Engineer: The target is manganese lipoxygenase from leotiomyceta, and the binder is an 85-residue minibinder.
Target sequence: MERLSVNPYAVRRLDPRSDALAFRIDDAVAEAVANTTLDGLLEEGRLFLVDHSYLAEYPRSQGKHSAACQAYFYLHPESGQFLPLAIKTNVGADLVYTPADAPTDWLLAKTMFNANDLFFGQMYHLANSHAVAEIVYLTAIRTLSSRHPVLALLNRRKSRTPLPVLRQPAH
Starting binder: SLEDLLLEELREFIDEDLPGFDGDIEYYIDGNFLYVYAIDSDGYLYDIIIEVVVDDDVIIVAVVFFKLDPDGEIVYPGYYVEVKN

The predicted pose of the binder on its target:
Amino acid sequence: MERLSVNPYAVRRLDPRSDALAFRIDDAVAEAVANTTLDGLLEEGRLFLVDHSYLAEYPRSQGKHSAACQAYFYLHPESGQFLPLAIKTNVGADLVYTPADAPTDWLLAKTMFNANDLFFGQMYHLANSHAVAEIVYLTAIRTLSSRHPVLALLNRRKSRTPLPVLRQPAH
Amino acid sequence: SLEDLLLEELREFIDEDLPGFDGDIEYYIDGNFLYVYAIDSDGYLYDIIIEVVVDDDVIIVAVVFFKLDPDGEIVYPGYYVEVKN
């Protein structure tokens, strides 16, 4: 199953005692993807939510989609991989996609989620303009005539982690 | 090529969303991503990310963009995904 990049600051582990599920998927689908039920993942502390539904307030261009995705991720019990389980795109009513769907549909859902994640990451970056890393980034933009290698490294510092438990201080 | 698709999408974005843009554009291509930094003649900054995904006849384009004023404040944020045949 292909991994999906996600900013760790956007990820939240769901607590079965205090959190409601944001949306449901069929148990048969959860079994096909994760070898257990959605509630099973929740009870075992292996279910995570990324909620970008706040992006629904942004305007759409004609013929274009501004999805405001909510996504479940799960931890694989043996490998420790952090894998996507389901994406609700909120484009239209109740459309939920999983890796068990047609590959093109799943690819579209992942692309919509990735756009939300890139937007979130860039907003987080711009909002932390006081951080030392932000000062270095802005200086690099203004002084490098051939900025590609340095800026690419700065942009690639966003990591994919198996466990989104670490909090990072402001940049 | 994938680079041609990415640059074509950048041109379309500029034509549709930045009509009359007059300034310098720098970009970097990494796989199916195009990272764009631009500055217009008034000193506004543009931070644009374009992703192109091809699956058979289907082309999926995602655009994330920010316009900043000369003081670095966000003036206009946006994003979208588009499916092309």

Analyst: Every structure and every binding outcome we discuss is computed by a model; none of it has been measured at the bench.

Engineer: First round: E26D on strand 1, Y37D on strand 2 and D71E in a loop, all in the binder. Can the E26D + Y37D + D71E variant out-bind the starting design?

Analyst: Yes, it is predicted to, by a plain margin, so all three substitutions are carried forward. None of these positions holds a steady contact with the target before or after. The binder's pose shifts, but the contacts don't explain the gain, and nothing separates the three.

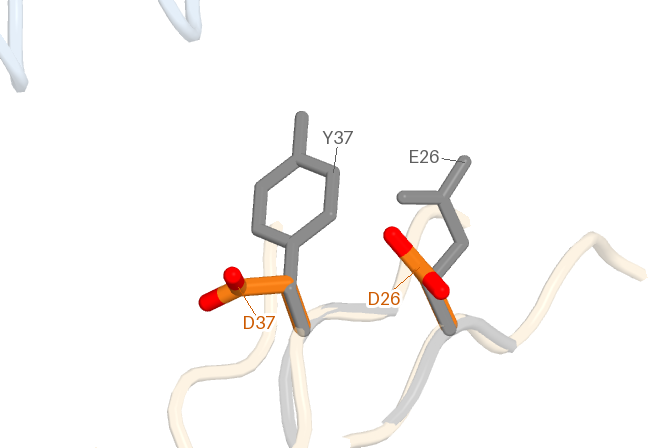
Close-up of E26D and Y37D, old side chains gray and new ones orange, with the old binder laid onto the new pose; target residues would be blue, but none is close enough to be drawn. Dashes in these pictures mark polar contacts in a single prediction; the text goes by what most predictions agree on, which may be fewer bonds.

Engineer: Next, F65Q + F66Y on strand 4, with E71R in the loop. Is this variant predicted to bind the target more strongly?

Analyst: No, it is predicted to bind far more weakly, and the best design so far stays as it was. In that design, F66 lies against F119, Q122, M123 and L126 on the target's helices, while F65 and E71 touch nothing steadily. With the substitutions, the model can't place the binder reliably, so there are no new contacts to compare. One possible reason is that Y66 brings a polar hydroxyl to a largely greasy site, but the three changes came together.

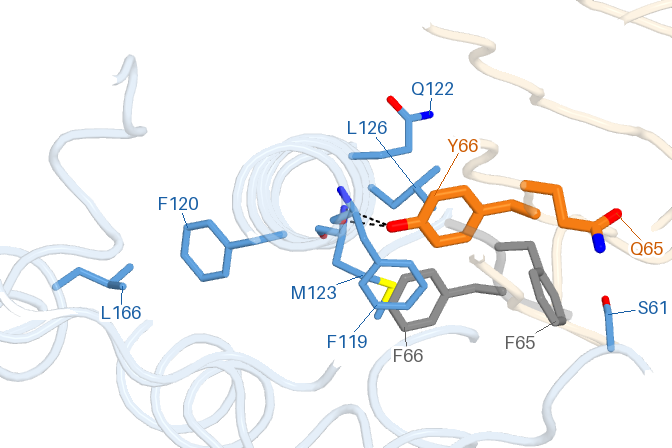
Close-up of F66Y and F65Q, with target residues including F119, Q122, M123 and L126.

Engineer: Sort D17S + G78M into one of three bins: stronger binder, weaker binder, or no change. D17 is on helix 1 and G78 on strand 5.

Analyst: Stronger binder, by prediction, and plainly so. Both substitutions are carried forward. D17 only grazes the target's S61, and S17 loses even that. G78 brushes F119; M78 brushes both S61 and F119. Elsewhere, the binder's Y80 gives up a hydrogen bond to the target's K64. The larger, nonpolar methionine may cover a little more of F119, but contacts this light explain the gain only weakly.

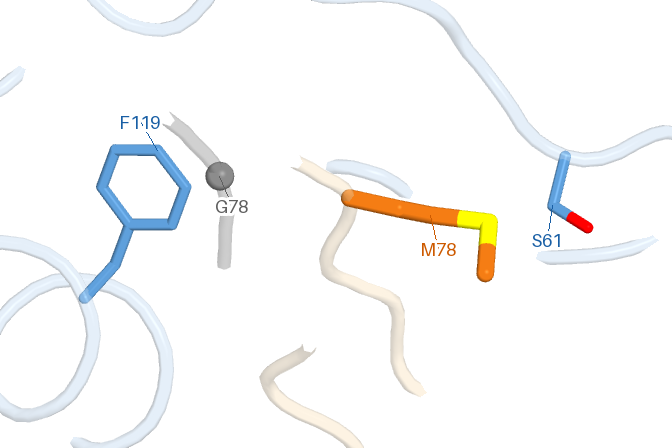
Close-up of G78M, with the target's S61 and F119.

Engineer: If you have time, could you check for me whether F66H + E71R gives the target a stronger partner than the best design so far?

Analyst: No, a much weaker one, according to the model, so neither substitution is kept. H66 still rests against the same target residues as F66 did: F119, Q122, M123 and L126. R71, like E71, has no steady contact. The contact list therefore looks intact while the prediction drops sharply. Histidine is smaller and more polar than phenylalanine, which may suit this site less well, though E71R could also contribute.

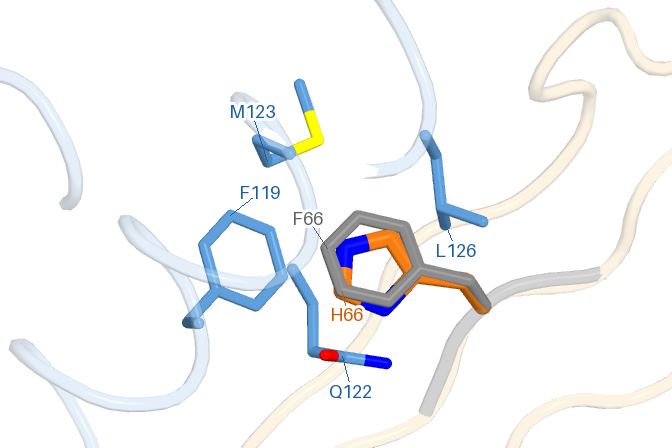
Close-up of F66H, with the old binder laid onto the new pose and the target's F119, Q122, M123 and L126.

Engineer: Now three substitutions on strand 5: P77L + Y80D + V81M. Is this variant going to bind the target worse?

Analyst: Yes, far worse, as predicted, and the best design so far is unchanged. Before the substitutions, P77 sits against the target's Y58 and F119, and Y80 lies along K64. V81 pairs backbone to backbone with H65 while its side chain meets T111 and M112. Afterwards, the model has no trustworthy placement for the binder. Y80D removes a large aromatic side chain, which may matter, but the round can't say which substitution does the damage.

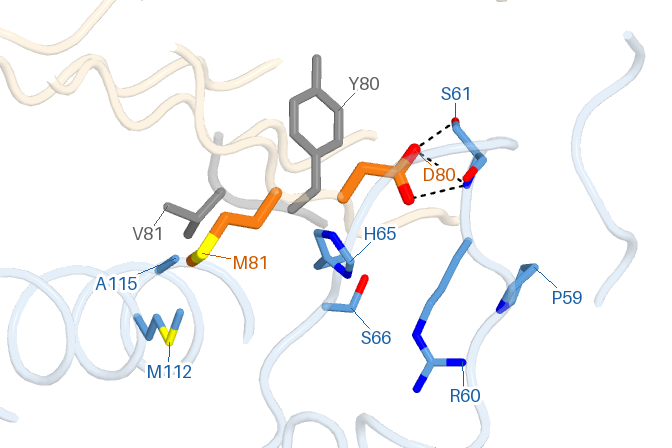
Close-up of V81M and Y80D, with target residues including S61, H65, S66 and M112.

Engineer: Back to helix 1, with E16K, plus E71D in the loop. Can the E16K + E71D variant out-bind the best design so far?

Analyst: No, it is predicted to tie, so neither substitution is adopted. E16 forms a salt bridge with the target's K64. K16 can't, since both side chains are positively charged, and it makes no steady contact. The binder's I49 also loses its contact with Q122, and residue 71 stays clear of the target throughout. The level result suggests that this salt bridge isn't decisive on its own, although E71D could be masking a cost.

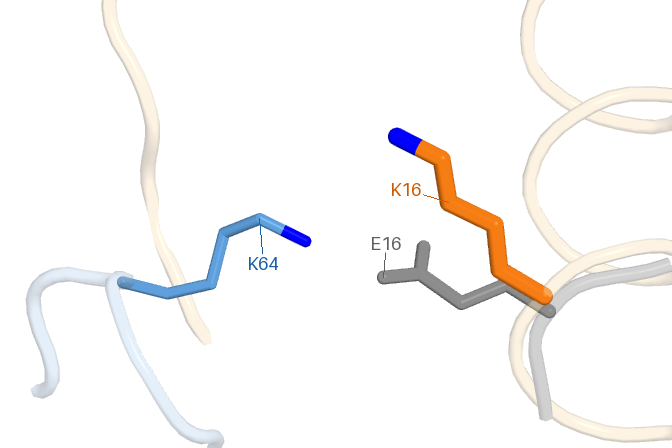
Close-up of E16K, with the target's K64.

Engineer: Y27L on strand 1, F33H on strand 2 and P77W on strand 5. Is the Y27L + F33H + P77W variant predicted to bind the target more strongly?

Analyst: No, its predicted binding is comparable, and the best design so far stands. Residue 27 has no steady contact either way. H33 stays against the target's L118, as F33 did, and W77 keeps proline's neighbors, Y58 and F119. The binder's V64 does lose L118. The largely preserved contacts fit a level result, and position 77 seems to have room for a bulky aromatic.

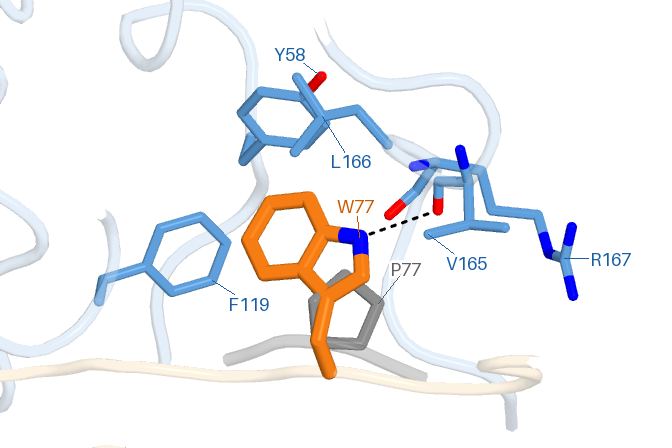
Close-up of P77W, with target residues including Y58 and F119.

Engineer: Sort I39D + D55Y into the same bins: stronger, weaker, or no change. I39 is on strand 2 and D55 on strand 3.

Analyst: No change, by prediction, and nothing is carried forward. Residue 39 doesn't touch the target in either version. D55 hydrogen-bonds to the target's T104 and rests on L107. Y55 loses that hydrogen bond, keeps L107 and reaches P103. Added aromatic surface may be making up for the lost polar contact.

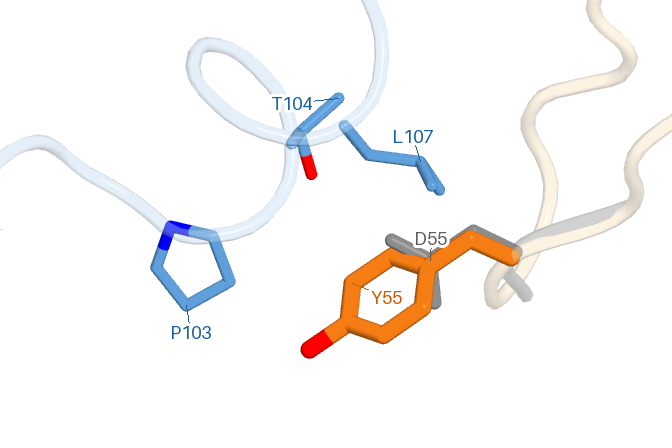
Close-up of D55Y, with the old binder laid onto the new pose and the target's P103, T104 and L107.

Engineer: Could you check whether D26S + G72M makes a stronger partner for the target than the best design so far? D26 is on strand 1, G72 in a loop.

Analyst: It makes an equivalent one, the model predicts, so the best design so far remains. D26 has no steady contact, while S26 just grazes the target's V165 and L166. G72 touches nothing, but M72 settles against H130. Nearby, the binder's I74 gains contact with the target's E134, while the binder's E73 ends up close to that same E134. Two negative charges side by side may cancel some of what the new contacts offer.

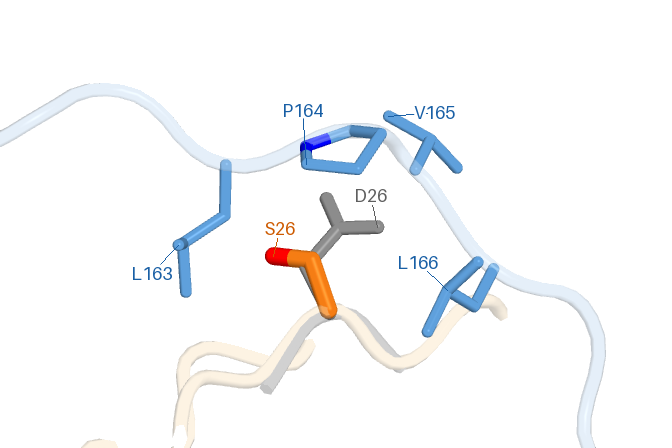
Close-up of D26S, with the old binder laid onto the new pose and the target's L163, P164, V165 and L166.

Engineer: Positions 33 and 77 again, this time as F33Y + P77A. Is this variant going to bind the target worse?

Analyst: No, better, by a plain margin in the predictions, and both substitutions are carried forward. Y33 keeps phenylalanine's contact with the target's L118 and adds a hydrogen bond to N114. A77 still touches Y58 and F119, as proline did. Tyrosine's mix of aromatic ring and polar group may suit a spot with both a greasy and a polar neighbor, but P77A isn't tested separately.

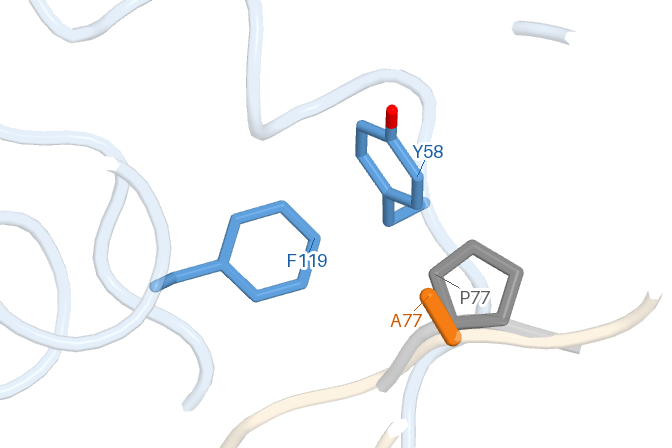
Close-up of P77A, with the old binder laid onto the new pose and the target's Y58 and F119.

Engineer: V53I on strand 3 with Y76W on strand 5. Can the V53I + Y76W variant out-bind the best design so far?

Analyst: No, it comes out level in the predictions, and neither substitution is kept. V53 sits on the target's L107, and the larger I53 also reaches T111. W76 stays against P59, just as Y76 did. The binder's Y79 gains contact with M112 but loses its side chain's hydrogen bond to the backbone of A67. That trade may explain why the extra bulk brings no net gain.

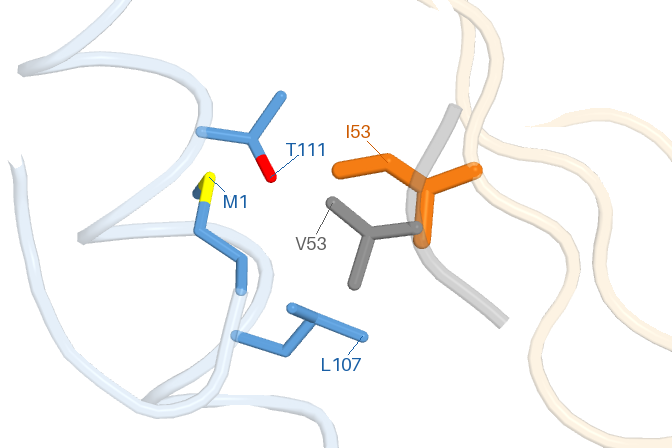
Close-up of V53I, with the target's M1, L107 and T111.

Engineer: Position 53 once more, as V53T, joined by D37I on strand 2. Is the D37I + V53T variant predicted to bind the target more strongly?

Analyst: No, it is predicted to bind more weakly, by a plain margin, so the best design so far holds. T53 still meets the target's L107, and residue 37 remains out of contact. The binder's V64, however, loses A115. Threonine is more polar than valine and may sit less comfortably beside leucine, but D37I could share the blame.

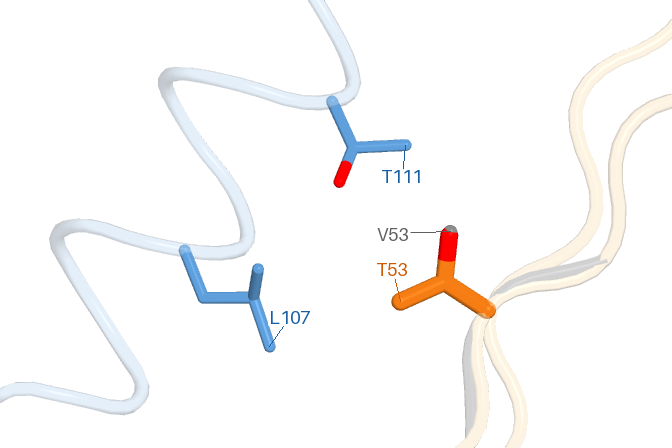
Close-up of V53T, with the old binder laid onto the new pose and the target's L107 and T111.

Engineer: Stronger binder, weaker binder, or no change: where does E16L + Y33R + M78Q go?

Analyst: Weaker binder, plainly, in the model's view, and none of the three is adopted. L16 loses the salt bridge to the target's K64. R33 keeps L118 but loses the hydrogen bond to N114. Q78 gains a hydrogen bond to S61, in place of methionine's light touches on P59, S61 and F119. The binder's I74 also comes away from M123. Arginine's positive charge may suit the spot beside L118 poorly, though the round doesn't isolate it.

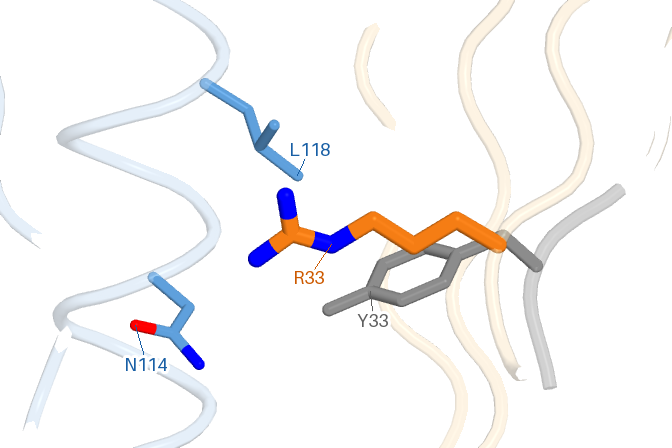
Close-up of Y33R, with the target's N114 and L118.

Engineer: If there's time, does D37Y + D55W + I60Q give the target a stronger partner than the best design so far? I60 is on strand 4.

Analyst: No, a plainly weaker one is predicted, so the best design so far stays. Y37, the starting residue, is again out of contact. W55 touches the target's P103, T104 and L107 but loses aspartate's hydrogen bond to T104. I60 rests on L107, L108 and T111; Q60 lets go of L107 and hydrogen-bonds to T111. Polar glutamine is probably a poorer match than isoleucine for the leucines here, but the substitutions aren't separated.

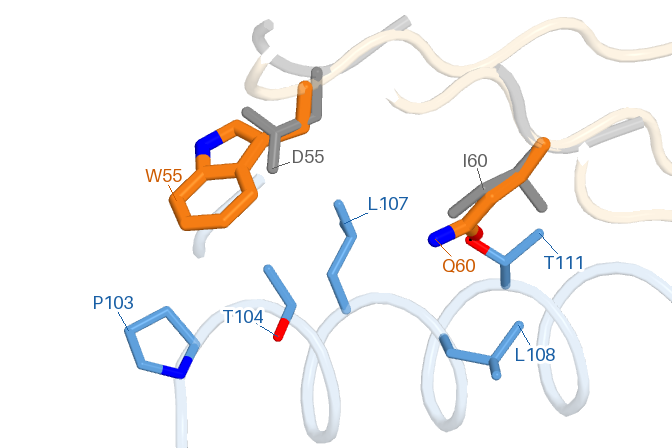
Close-up of I60Q and D55W, with the target's P103, T104, L107, L108 and T111.

Engineer: E51L + D55H on strand 3, with F66Y on strand 4. Is this variant going to bind the target worse?

Analyst: Yes, far worse, the model predicts, and nothing is carried forward. E51 hydrogen-bonds to the target's N114, whereas L51 only skims N114 and T111. H55 keeps L107 but loses the hydrogen bond to T104. Y66 holds all of phenylalanine's neighbors, and its side chain adds hydrogen bonds to the backbone of F119 and M123. Meanwhile, the binder's Y33 loses N114 and I74 loses M123. The lost polar contacts may outweigh the new ones, but the round can't rank them.

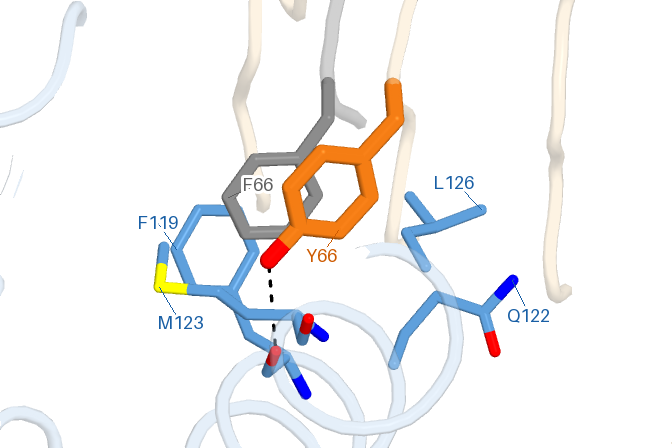
Close-up of F66Y in the E51L + D55H + F66Y variant, with the target's F119, Q122, M123 and L126.

Engineer: F66Y again, now with E82A on strand 5. Can the F66Y + E82A variant out-bind the best design so far?

Analyst: No, it falls far short in the predictions, and the best design so far is unchanged. Y66 again keeps the old neighbors and gains hydrogen bonds to the backbone of the target's F119 and M123. E82 forms a salt bridge with K64, which A82 barely reaches. The binder's V64 also loses A115, and I74 loses M123. The hydroxyl may disturb the fit around residue 66, even with its new bonds, but E82A is a second possible cause.

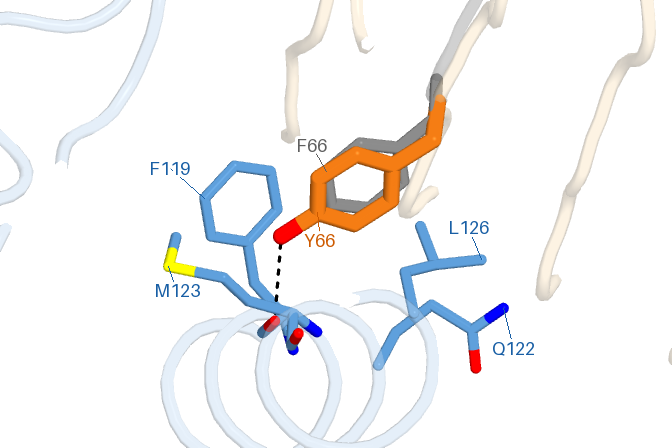
Close-up of F66Y in the F66Y + E82A variant, with the target's F119, Q122, M123 and L126.

Engineer: I39S on strand 2 and D42T in a loop. Is the I39S + D42T variant predicted to bind the target more strongly?

Analyst: No, its predicted binding is about equal, and neither substitution is adopted. Neither position contacts the target steadily before or after, although the pose shifts. A level result is unsurprising for side chains that sit away from the interface.

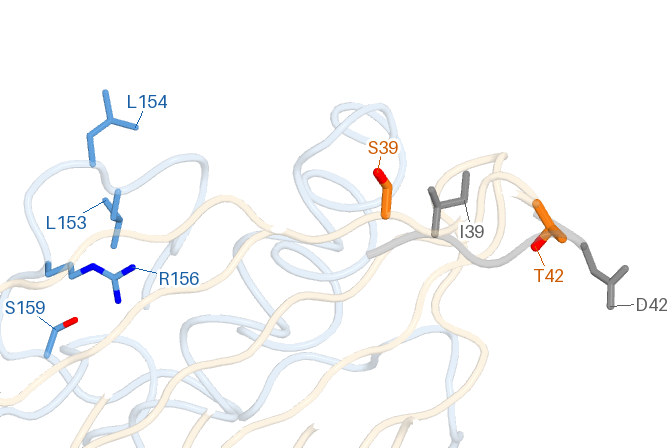
Close-up of I39S and D42T, with the target's L153, L154, R156 and S159.

Engineer: D24I on strand 1 with E82L on strand 5: stronger, weaker, or no change?

Analyst: No change, the model predicts, so the best design so far stays. D24 lies against the target's R156, and I24 loses that contact. L82 gives up the salt bridge to K64 and only grazes it. The binder's V64 and I74 lose A115 and M123, just as they do with F66Y + E82A. These losses would suggest a weaker binder, so the contacts don't explain the tie. They do suggest that losing E82's salt bridge isn't enough to cause a large drop.

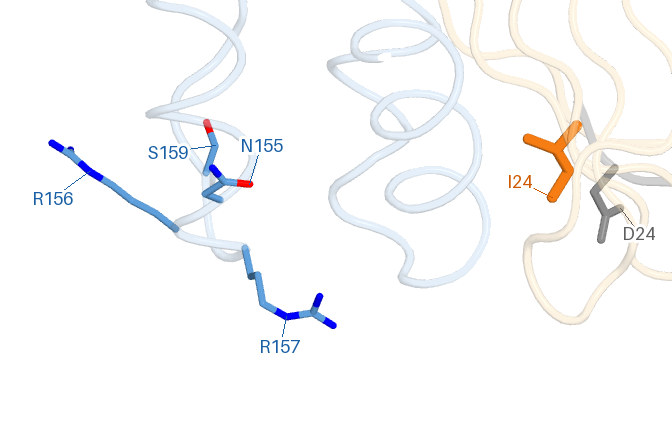
Close-up of D24I, with the target's N155, R156, R157 and S159.

Engineer: Which design finishes as the overall best?

Analyst: The one from the F33Y + P77A round. It carries E26D, Y37D, D71E, D17S, G78M, F33Y and P77A, and is predicted to bind far better than the starting design.
Final binder: SLEDLLLEELREFIDESLPGFDGDIDYYIDGNYLYVDAIDSDGYLYDIIIEVVVDDDVIIVAVVFFKLDPEGEIVYAMYYVEVKN

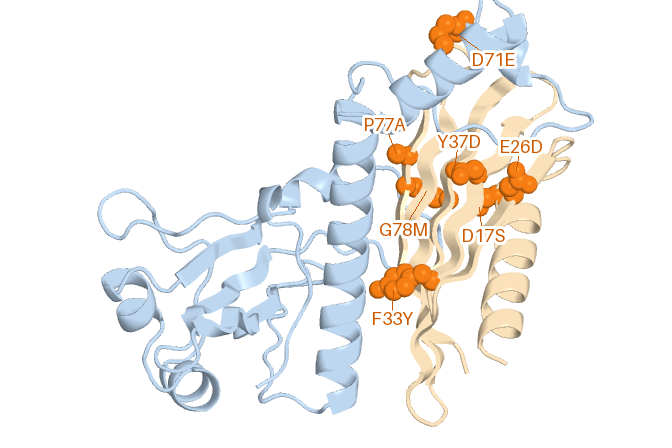
The whole final complex, with the target pale blue, the binder pale orange and the side chains that differ from the start shown as orange spheres.

Engineer: What does this target want from a binder?

Analyst: Above all, the predictions favor a nonpolar face against the target's helices. F66 is the clearest case: it covers F119, Q122, M123 and L126, and every round that replaces it with tyrosine or histidine predicts a large loss. Other substitutions were always present, so the evidence is strong but not isolated. Beside it, V53, I60 and V64 cover L107, L108, T111, A115, L118 and F119. Isoleucine at 53 is tolerated, while V53T and I60Q appear only in weaker rounds.

Polar groups help where they have a partner. Y33 combines contact with L118 and a hydrogen bond to N114; arginine there falls in a weaker round. E51 also bonds to N114, and its only replacement, leucine, comes in a far weaker one. D55 bonds to T104, yet tyrosine can stand in for it, while tryptophan and histidine appear only in losing combinations.

On strand 5, Y79 and V81 line up with the target's loop around H65 and S66, partly through their backbones. V81M was tried only in a failed combination, and Y79 was never changed, so keeping both is the cautious choice. Position 77 accepts alanine or tryptophan against Y58 and F119.

Acids at 16 and 82 suit the positive K64, but they look supportive rather than essential, since E16K and E82L each sit in a round that ties. What the predictions advise against is putting polar or charged side chains into the greasy helix face, or trusting a preserved contact list: H66 keeps all of phenylalanine's neighbors and still comes out far weaker.